The target is an iron reductase from Actinomycetes.

Target sequence: MQLTDLARRHGLDLQLAGRARGVPLASMSDPDEVRRAVDVYAEHQRDMFGDGVRRDISALWLLQDIAWAHALLSVGLVRASGSAAYVEGGLAMHFPRDMVFAVEATPAQLRIEPVADLGAAYRAGRAYLSELLAPVVTAMLAELKTGPRAAWACVTDAASSVVSGEYDAASLASGLALFTDHRAGEEDRLLTGLTIVGSPTGPIRRRHGCCLLYAIDGMDVCFSCPRLPA

Starting minibinder: MSRRKERRKLLRETFREVMKEFPKKNHPFDPMDFHVLFFIFREIMEELDRKSGDDGPFDPEEVTEEFRRKLRKLGF

All structures and binding effects here are computed predictions, not measurements.

We begin with Phe15Tyr+Pro31Met+Phe38Met. In the binder's first helix, Phe15 rests on target Met48. In its second, Pro31 meets target Cys211 and Cys222, and Phe38 meets Met48, Phe49, Met99 and Val100. Predicted affinity falls. Tyr15 only grazes target Met219, Met31 trades Cys222 for Trp61, and Met38 loses Met99. Looser hydrophobic packing may be responsible, so the starting design remains the parent.

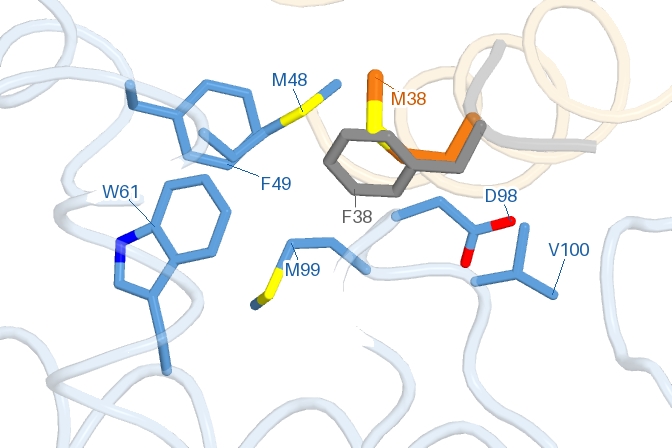
Phe38Met, with the old side chain gray, the new one orange, and target residues including Met48, Phe49 and Val100 blue. Each close-up shows one of several predicted models, with close polar atoms joined by dashes; the description keeps to bonds found in a majority of the models.

In Lys20Arg+His35Tyr+Val36Ala, the first-helix lysine being replaced touches target Gly218, while on the second helix the histidine touches Gly11 and Trp68, and the valine His10. This mutant is expected to hurt badly. It cannot be placed reliably on the target, leaving the cause open.

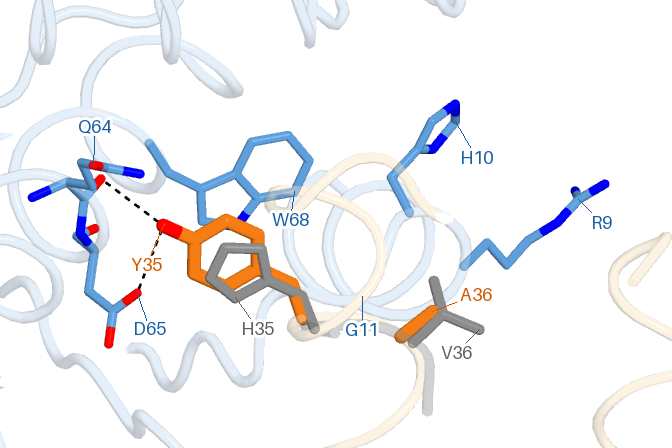
His35Tyr and Val36Ala near target His10, Gly11 and Trp68.

Next comes Asp30Thr+Phe34Tyr+Arg42Gln. Binder loop residue Asp30 pairs with target Arg205, and second-helix Arg42 with target Asp13 and Asp98. Between them, Phe34 sits among target Phe49, Trp61, Leu213 and Met219. The combination is predicted to be strongly deleterious. No dependable pose emerges, perhaps because salt bridges vanish while a hydroxyl enters a greasy site.

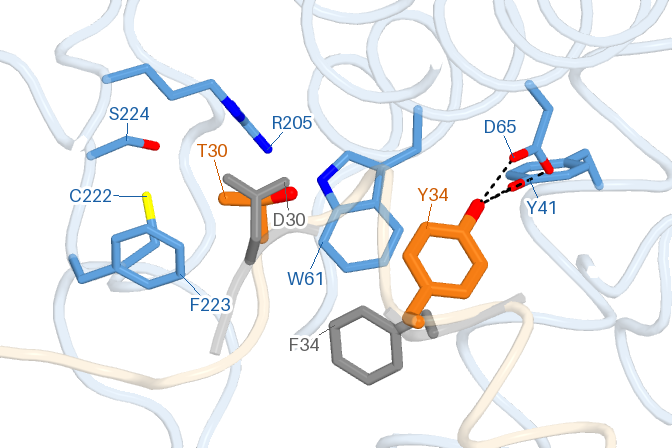
Phe34Tyr and Asp30Thr with target Trp61, Arg205 and Ser224.

Met32Glu+Phe34Leu+Phe39Ile lies wholly in the second helix. Besides Phe34 in its hydrophobic site, it replaces Met32, which contacts target Gln64, Trp68 and Ser161, and Phe39, which covers target Arg8, Gly11, Asp13 and Val100. Predicted affinity falls steeply. Glu32 pairs with target Arg205 and Arg207, but Leu34 keeps only Trp61 and Ile39 only Gly11. The salt bridges apparently cannot repay the lost packing.

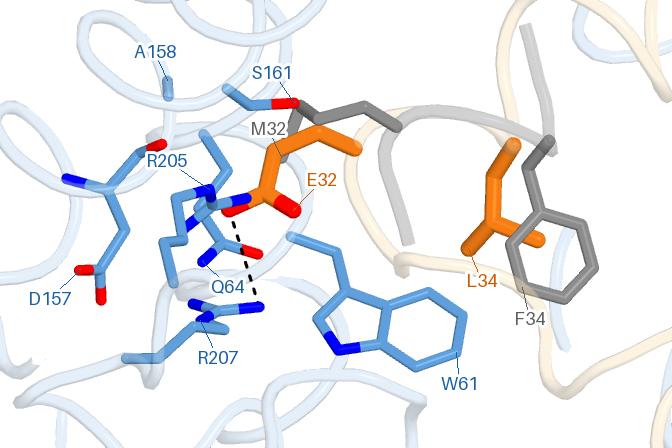
Met32Glu and Phe34Leu beside target Trp61, Arg205 and Arg207.

Phe38Tyr adds just a hydroxyl to the ring lying against target Met48, Phe49, Met99 and Val100. It is expected to hurt a great deal. The binder shifts and Tyr38 holds no lasting contact, probably because this nonpolar patch accommodates a hydroxyl poorly.

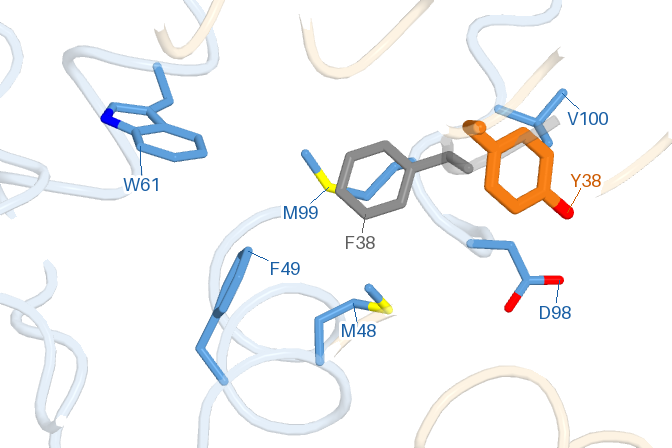
Phe38Tyr with target Met48, Phe49, Met99 and Val100.

Now consider Pro23Ile, at a first-helix position with no stable hold on the target. Predicted affinity rises, and this mutant becomes the parent. Ile23 reaches target Met219, plausibly extending the hydrophobic interface. In the binder's loop, Pro28 also gains target Ile204, and Asp30 a hydrogen bond to target Ser161.

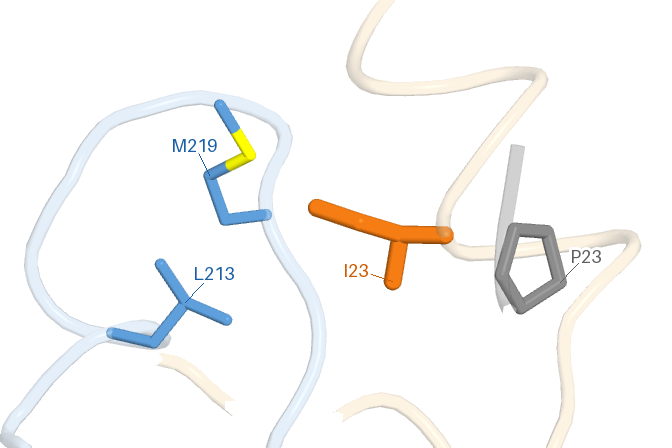
Pro23Ile near target Leu213 and Met219, with the old binder laid onto the new pose.

Arg42Ser removes the positive charge bridging target Asp13 and Asp98. The change is predicted to be deleterious. Serine hydrogen-bonds to Asp98, but a short, neutral side chain seems a poor substitute for one that engages both acids.

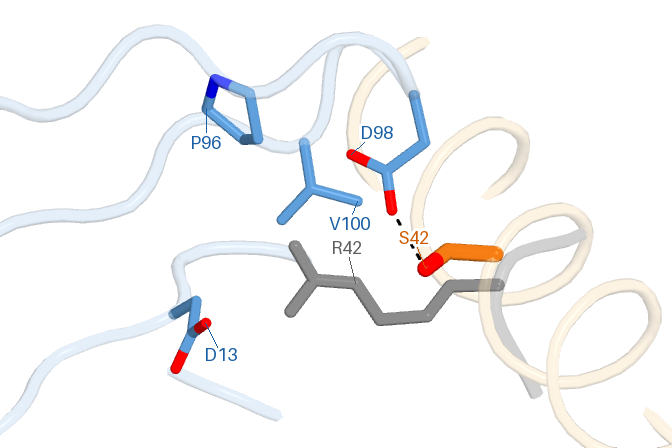
Arg42Ser opposite target Asp13 and Asp98.

With Asp30Glu+Phe41Ile+Arg42Gln, we alter that arginine, the partner of target Arg205, and a second-helix ring touching target Met48. Predicted affinity falls sharply. Glu30 pairs with both target Arg205 and Arg207, and Ile41 moves to Met99, but Gln42 makes no salt bridge. That loss likely contributes, as it did with serine.

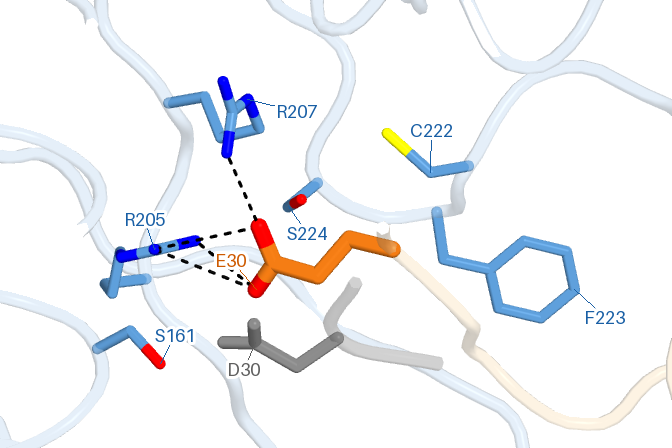
Asp30Glu with target Arg205, Arg207 and Ser224.

Pro28Ile+Phe38Leu+Arg42Lys replaces the loop proline lying on target Ile204 and Phe223, the ring on Phe49, Met99 and Val100, and the arginine between the two acids. These changes are expected to hurt. Ile28 loses its grip, Leu38 retains only target Met99, and Lys42 pairs with Asp98 but not Asp13. Each gives something up, so the cost may be shared.

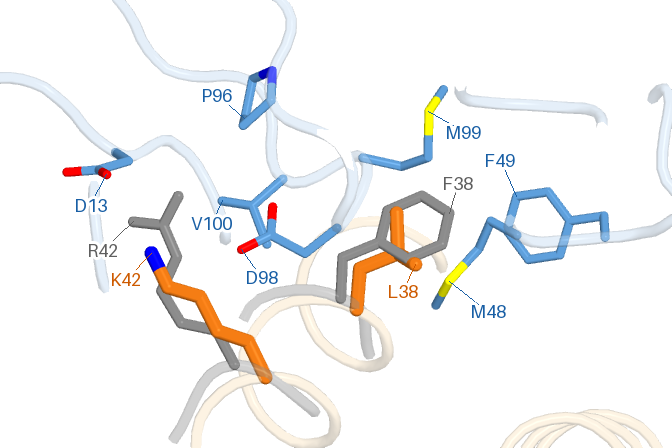
Phe38Leu and Arg42Lys among target Asp13, Asp98, Met99 and Val100.

Take His27Pro+Phe39Ile+Leu74Phe. The binder's loop histidine only brushes target Thr201, Phe39 spans target Arg8, Gly11, Asp13 and Val100, and third-helix Leu74 has no regular partner. The set is predicted to be beneficial, and all three pass into the parent. Pro27 meets target Phe223, Ile39 keeps Gly11 and Val100, and Phe74 finds Arg9. Binder Glu43 also gains a salt bridge to target Arg8. A broader interface may explain the gain, though no single change can claim it.

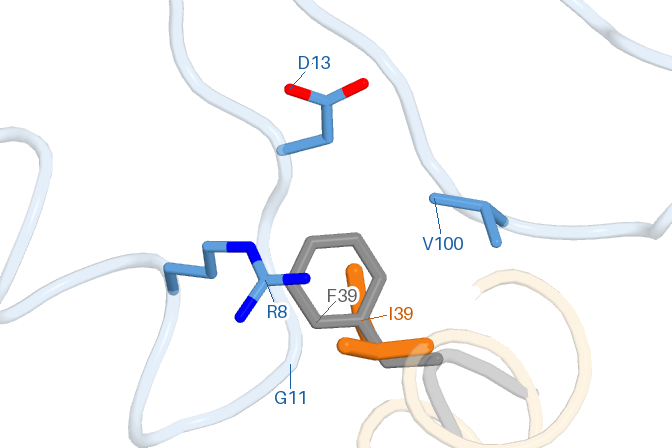
Phe39Ile beside target Arg8, Gly11, Asp13 and Val100.

Met32Glu+Arg42Ser+Glu43Asp changes the methionine nestled against target Gln64, Trp68, Ala158 and Ser161, along with the partners of target Asp13, Asp98 and Arg8. Here predicted affinity falls. Asp43 preserves its salt bridge, Ser42 manages only a hydrogen bond, and Glu32 again exchanges most of its packing for target Arg205 and Arg207. The latter two changes look the likelier causes.

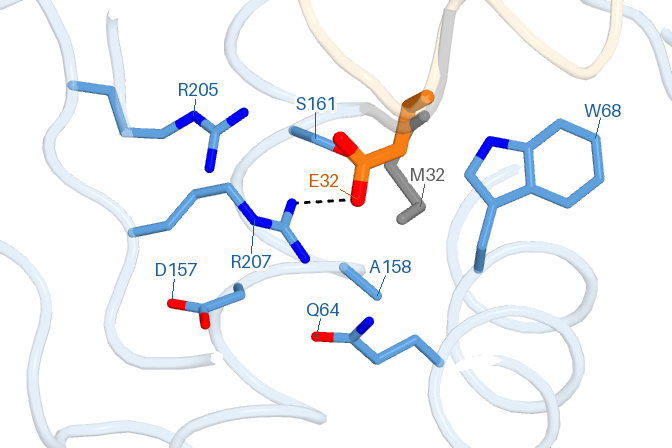
Met32Glu amid target Trp68, Ser161, Arg205 and Arg207.

Glu43Met puts an uncharged side chain where the second helix pairs with target Arg8. It is predicted to be severely deleterious. No trustworthy binding arrangement remains, suggesting that this charge pair helps anchor the parent.

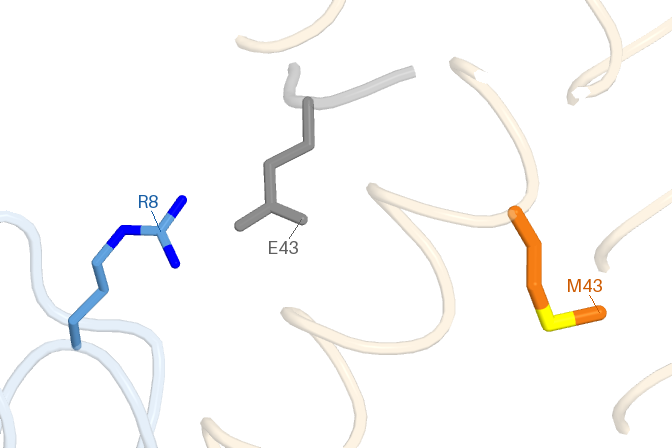
Glu43Met near target Arg8, with the mutant laid onto the parent's pose.

What about Pro31Ile? This proline starts the second helix, tucked against target Arg207, Cys211 and Cys222. Predicted affinity falls a long way. Ile31 still finds target Trp61, Cys211 and Leu213, so contacts alone do not explain the drop. Proline's compact ring and constrained backbone may be what matters.

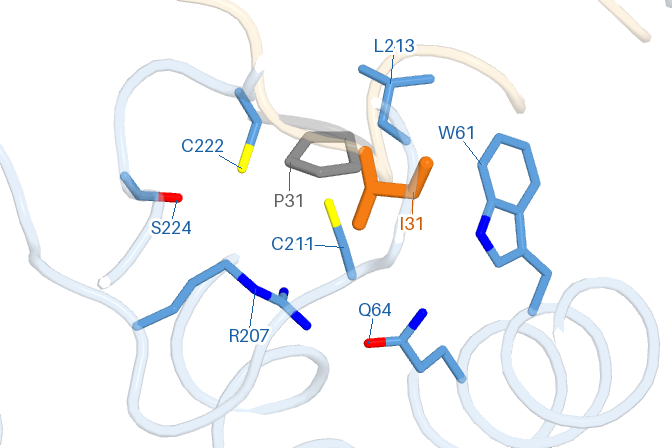
Pro31Ile with target Trp61, Cys211, Leu213 and Cys222.

Val36His swaps the small aliphatic group touching target His10 for a polar ring. This is expected to hurt greatly. The binder has no convincing placement afterwards, possibly because histidine is too bulky here.

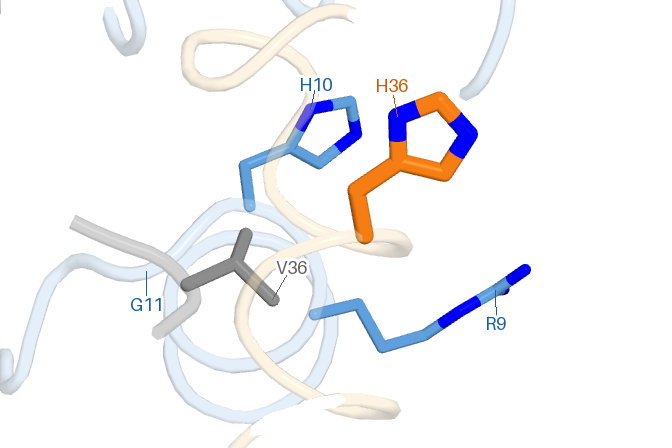
Val36His near target His10, with the mutant laid onto the parent's pose.

Pro31Val brings a side chain smaller than isoleucine to the site by target Arg207, Cys211 and Cys222. The result is a large fall in predicted affinity. Val31 touches target Trp61 and Cys211, the pose moves, and binder Pro27 leaves target Phe223. This points to proline's geometry more than size alone.

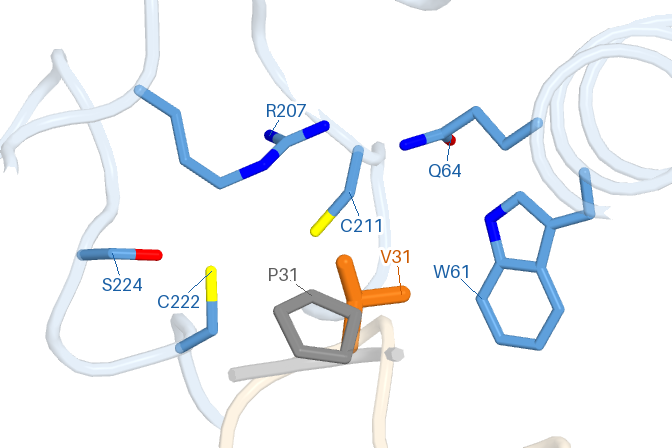
Pro31Val with target Trp61, Arg207, Cys211 and Cys222.

Phe38Ala removes the ring that contacts target Phe49, Met99 and Val100. It is predicted to be deleterious. Alanine reaches only Val100, presumably leaving the patch underfilled. Tyrosine cost more, albeit in an earlier parent, so a misplaced hydroxyl may be worse than a gap.

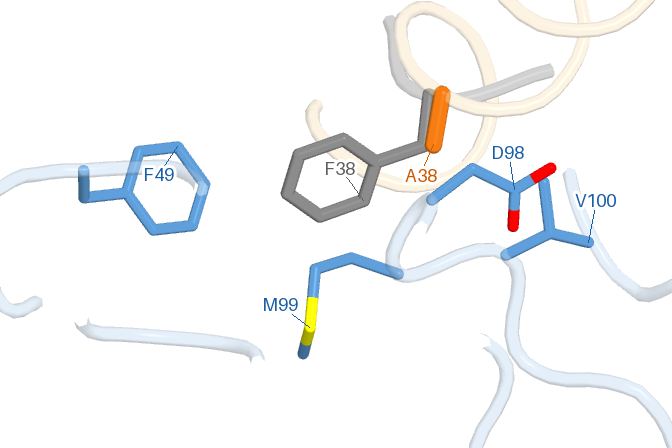
Phe38Ala facing target Phe49, Met99 and Val100.

With Val36Phe, the neighbor of target His10 becomes large but stays nonpolar. Predicted affinity falls heavily. Phe36 still touches His10, so the contacts offer no explanation, but together with the histidine result it suggests limited room.

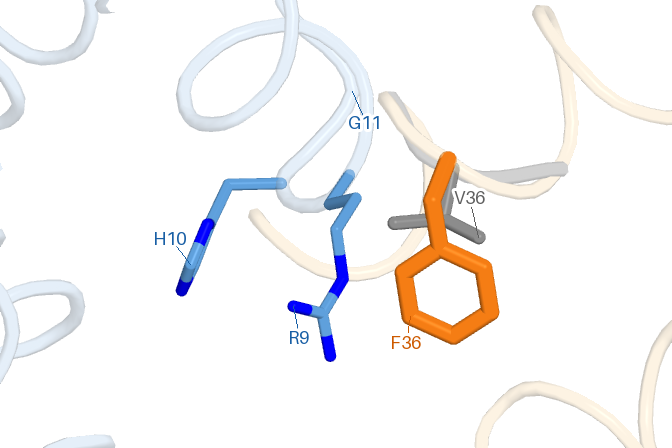
Val36Phe alongside target Arg9, His10 and Gly11.

Pro31Ile+Glu43Asp+Lys51Ala alters the proline by target Arg207, Cys211 and Cys222, the glutamate on target Arg8, and a second-helix lysine with no consistent contact. The mutant is expected to hurt. Ile31 touches only target Trp61, Asp43 keeps its salt bridge, and binder Arg42 loses its bridge to target Asp98. Losing proline is the likely cause, though why the penalty is milder than for Pro31Ile alone is unclear.

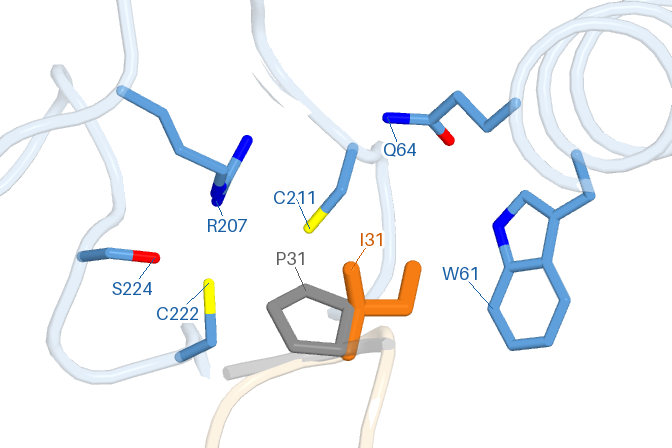
Pro31Ile near target Trp61, Arg207 and Cys211.

The best design is therefore Pro23Ile+His27Pro+Phe39Ile+Leu74Phe, with a confidently modelled interface and predicted affinity far above the start.

Final sequence: MSRRKERRKLLRETFREVMKEFIKKNPPFDPMDFHVLFIIFREIMEELDRKSGDDGPFDPEEVTEEFRRKLRKFGF

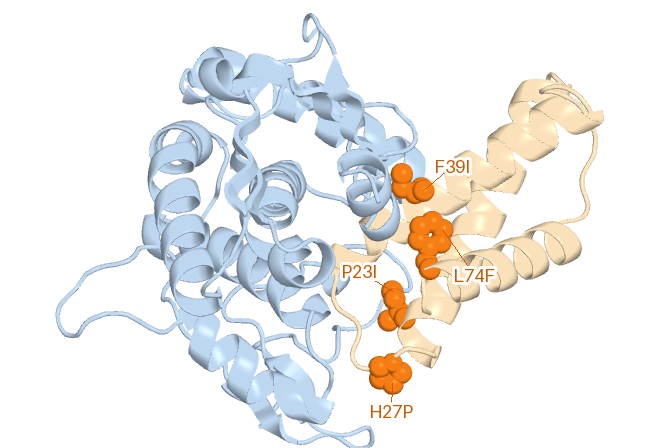
The final complex, target pale blue and binder pale orange, with side chains that differ from the start as orange spheres.

So what does this target want? The predictions favor a closely fitted, largely nonpolar second helix on the binder: proline at 31 against target Cys211 and Cys222, a small valine at 36 by His10, and phenylalanine at 38 on Phe49, Met99 and Val100. Binder Met32, Phe34 and His35 also seem worth keeping, although they were changed only in combinations.

Around that core, the predictions favor complementary charges: binder Arg42 for target Asp13 and Asp98, an acid at 43 for target Arg8, and probably Asp30 for target Arg205. They also reward added hydrophobic reach, from binder Ile23 on target Met219 and, as a group, binder Pro27, Ile39 and Phe74. They disfavor replacing the proline at 31, enlarging 36, shrinking the ring at 38 or giving it a hydroxyl, and neutralizing 42 or 43.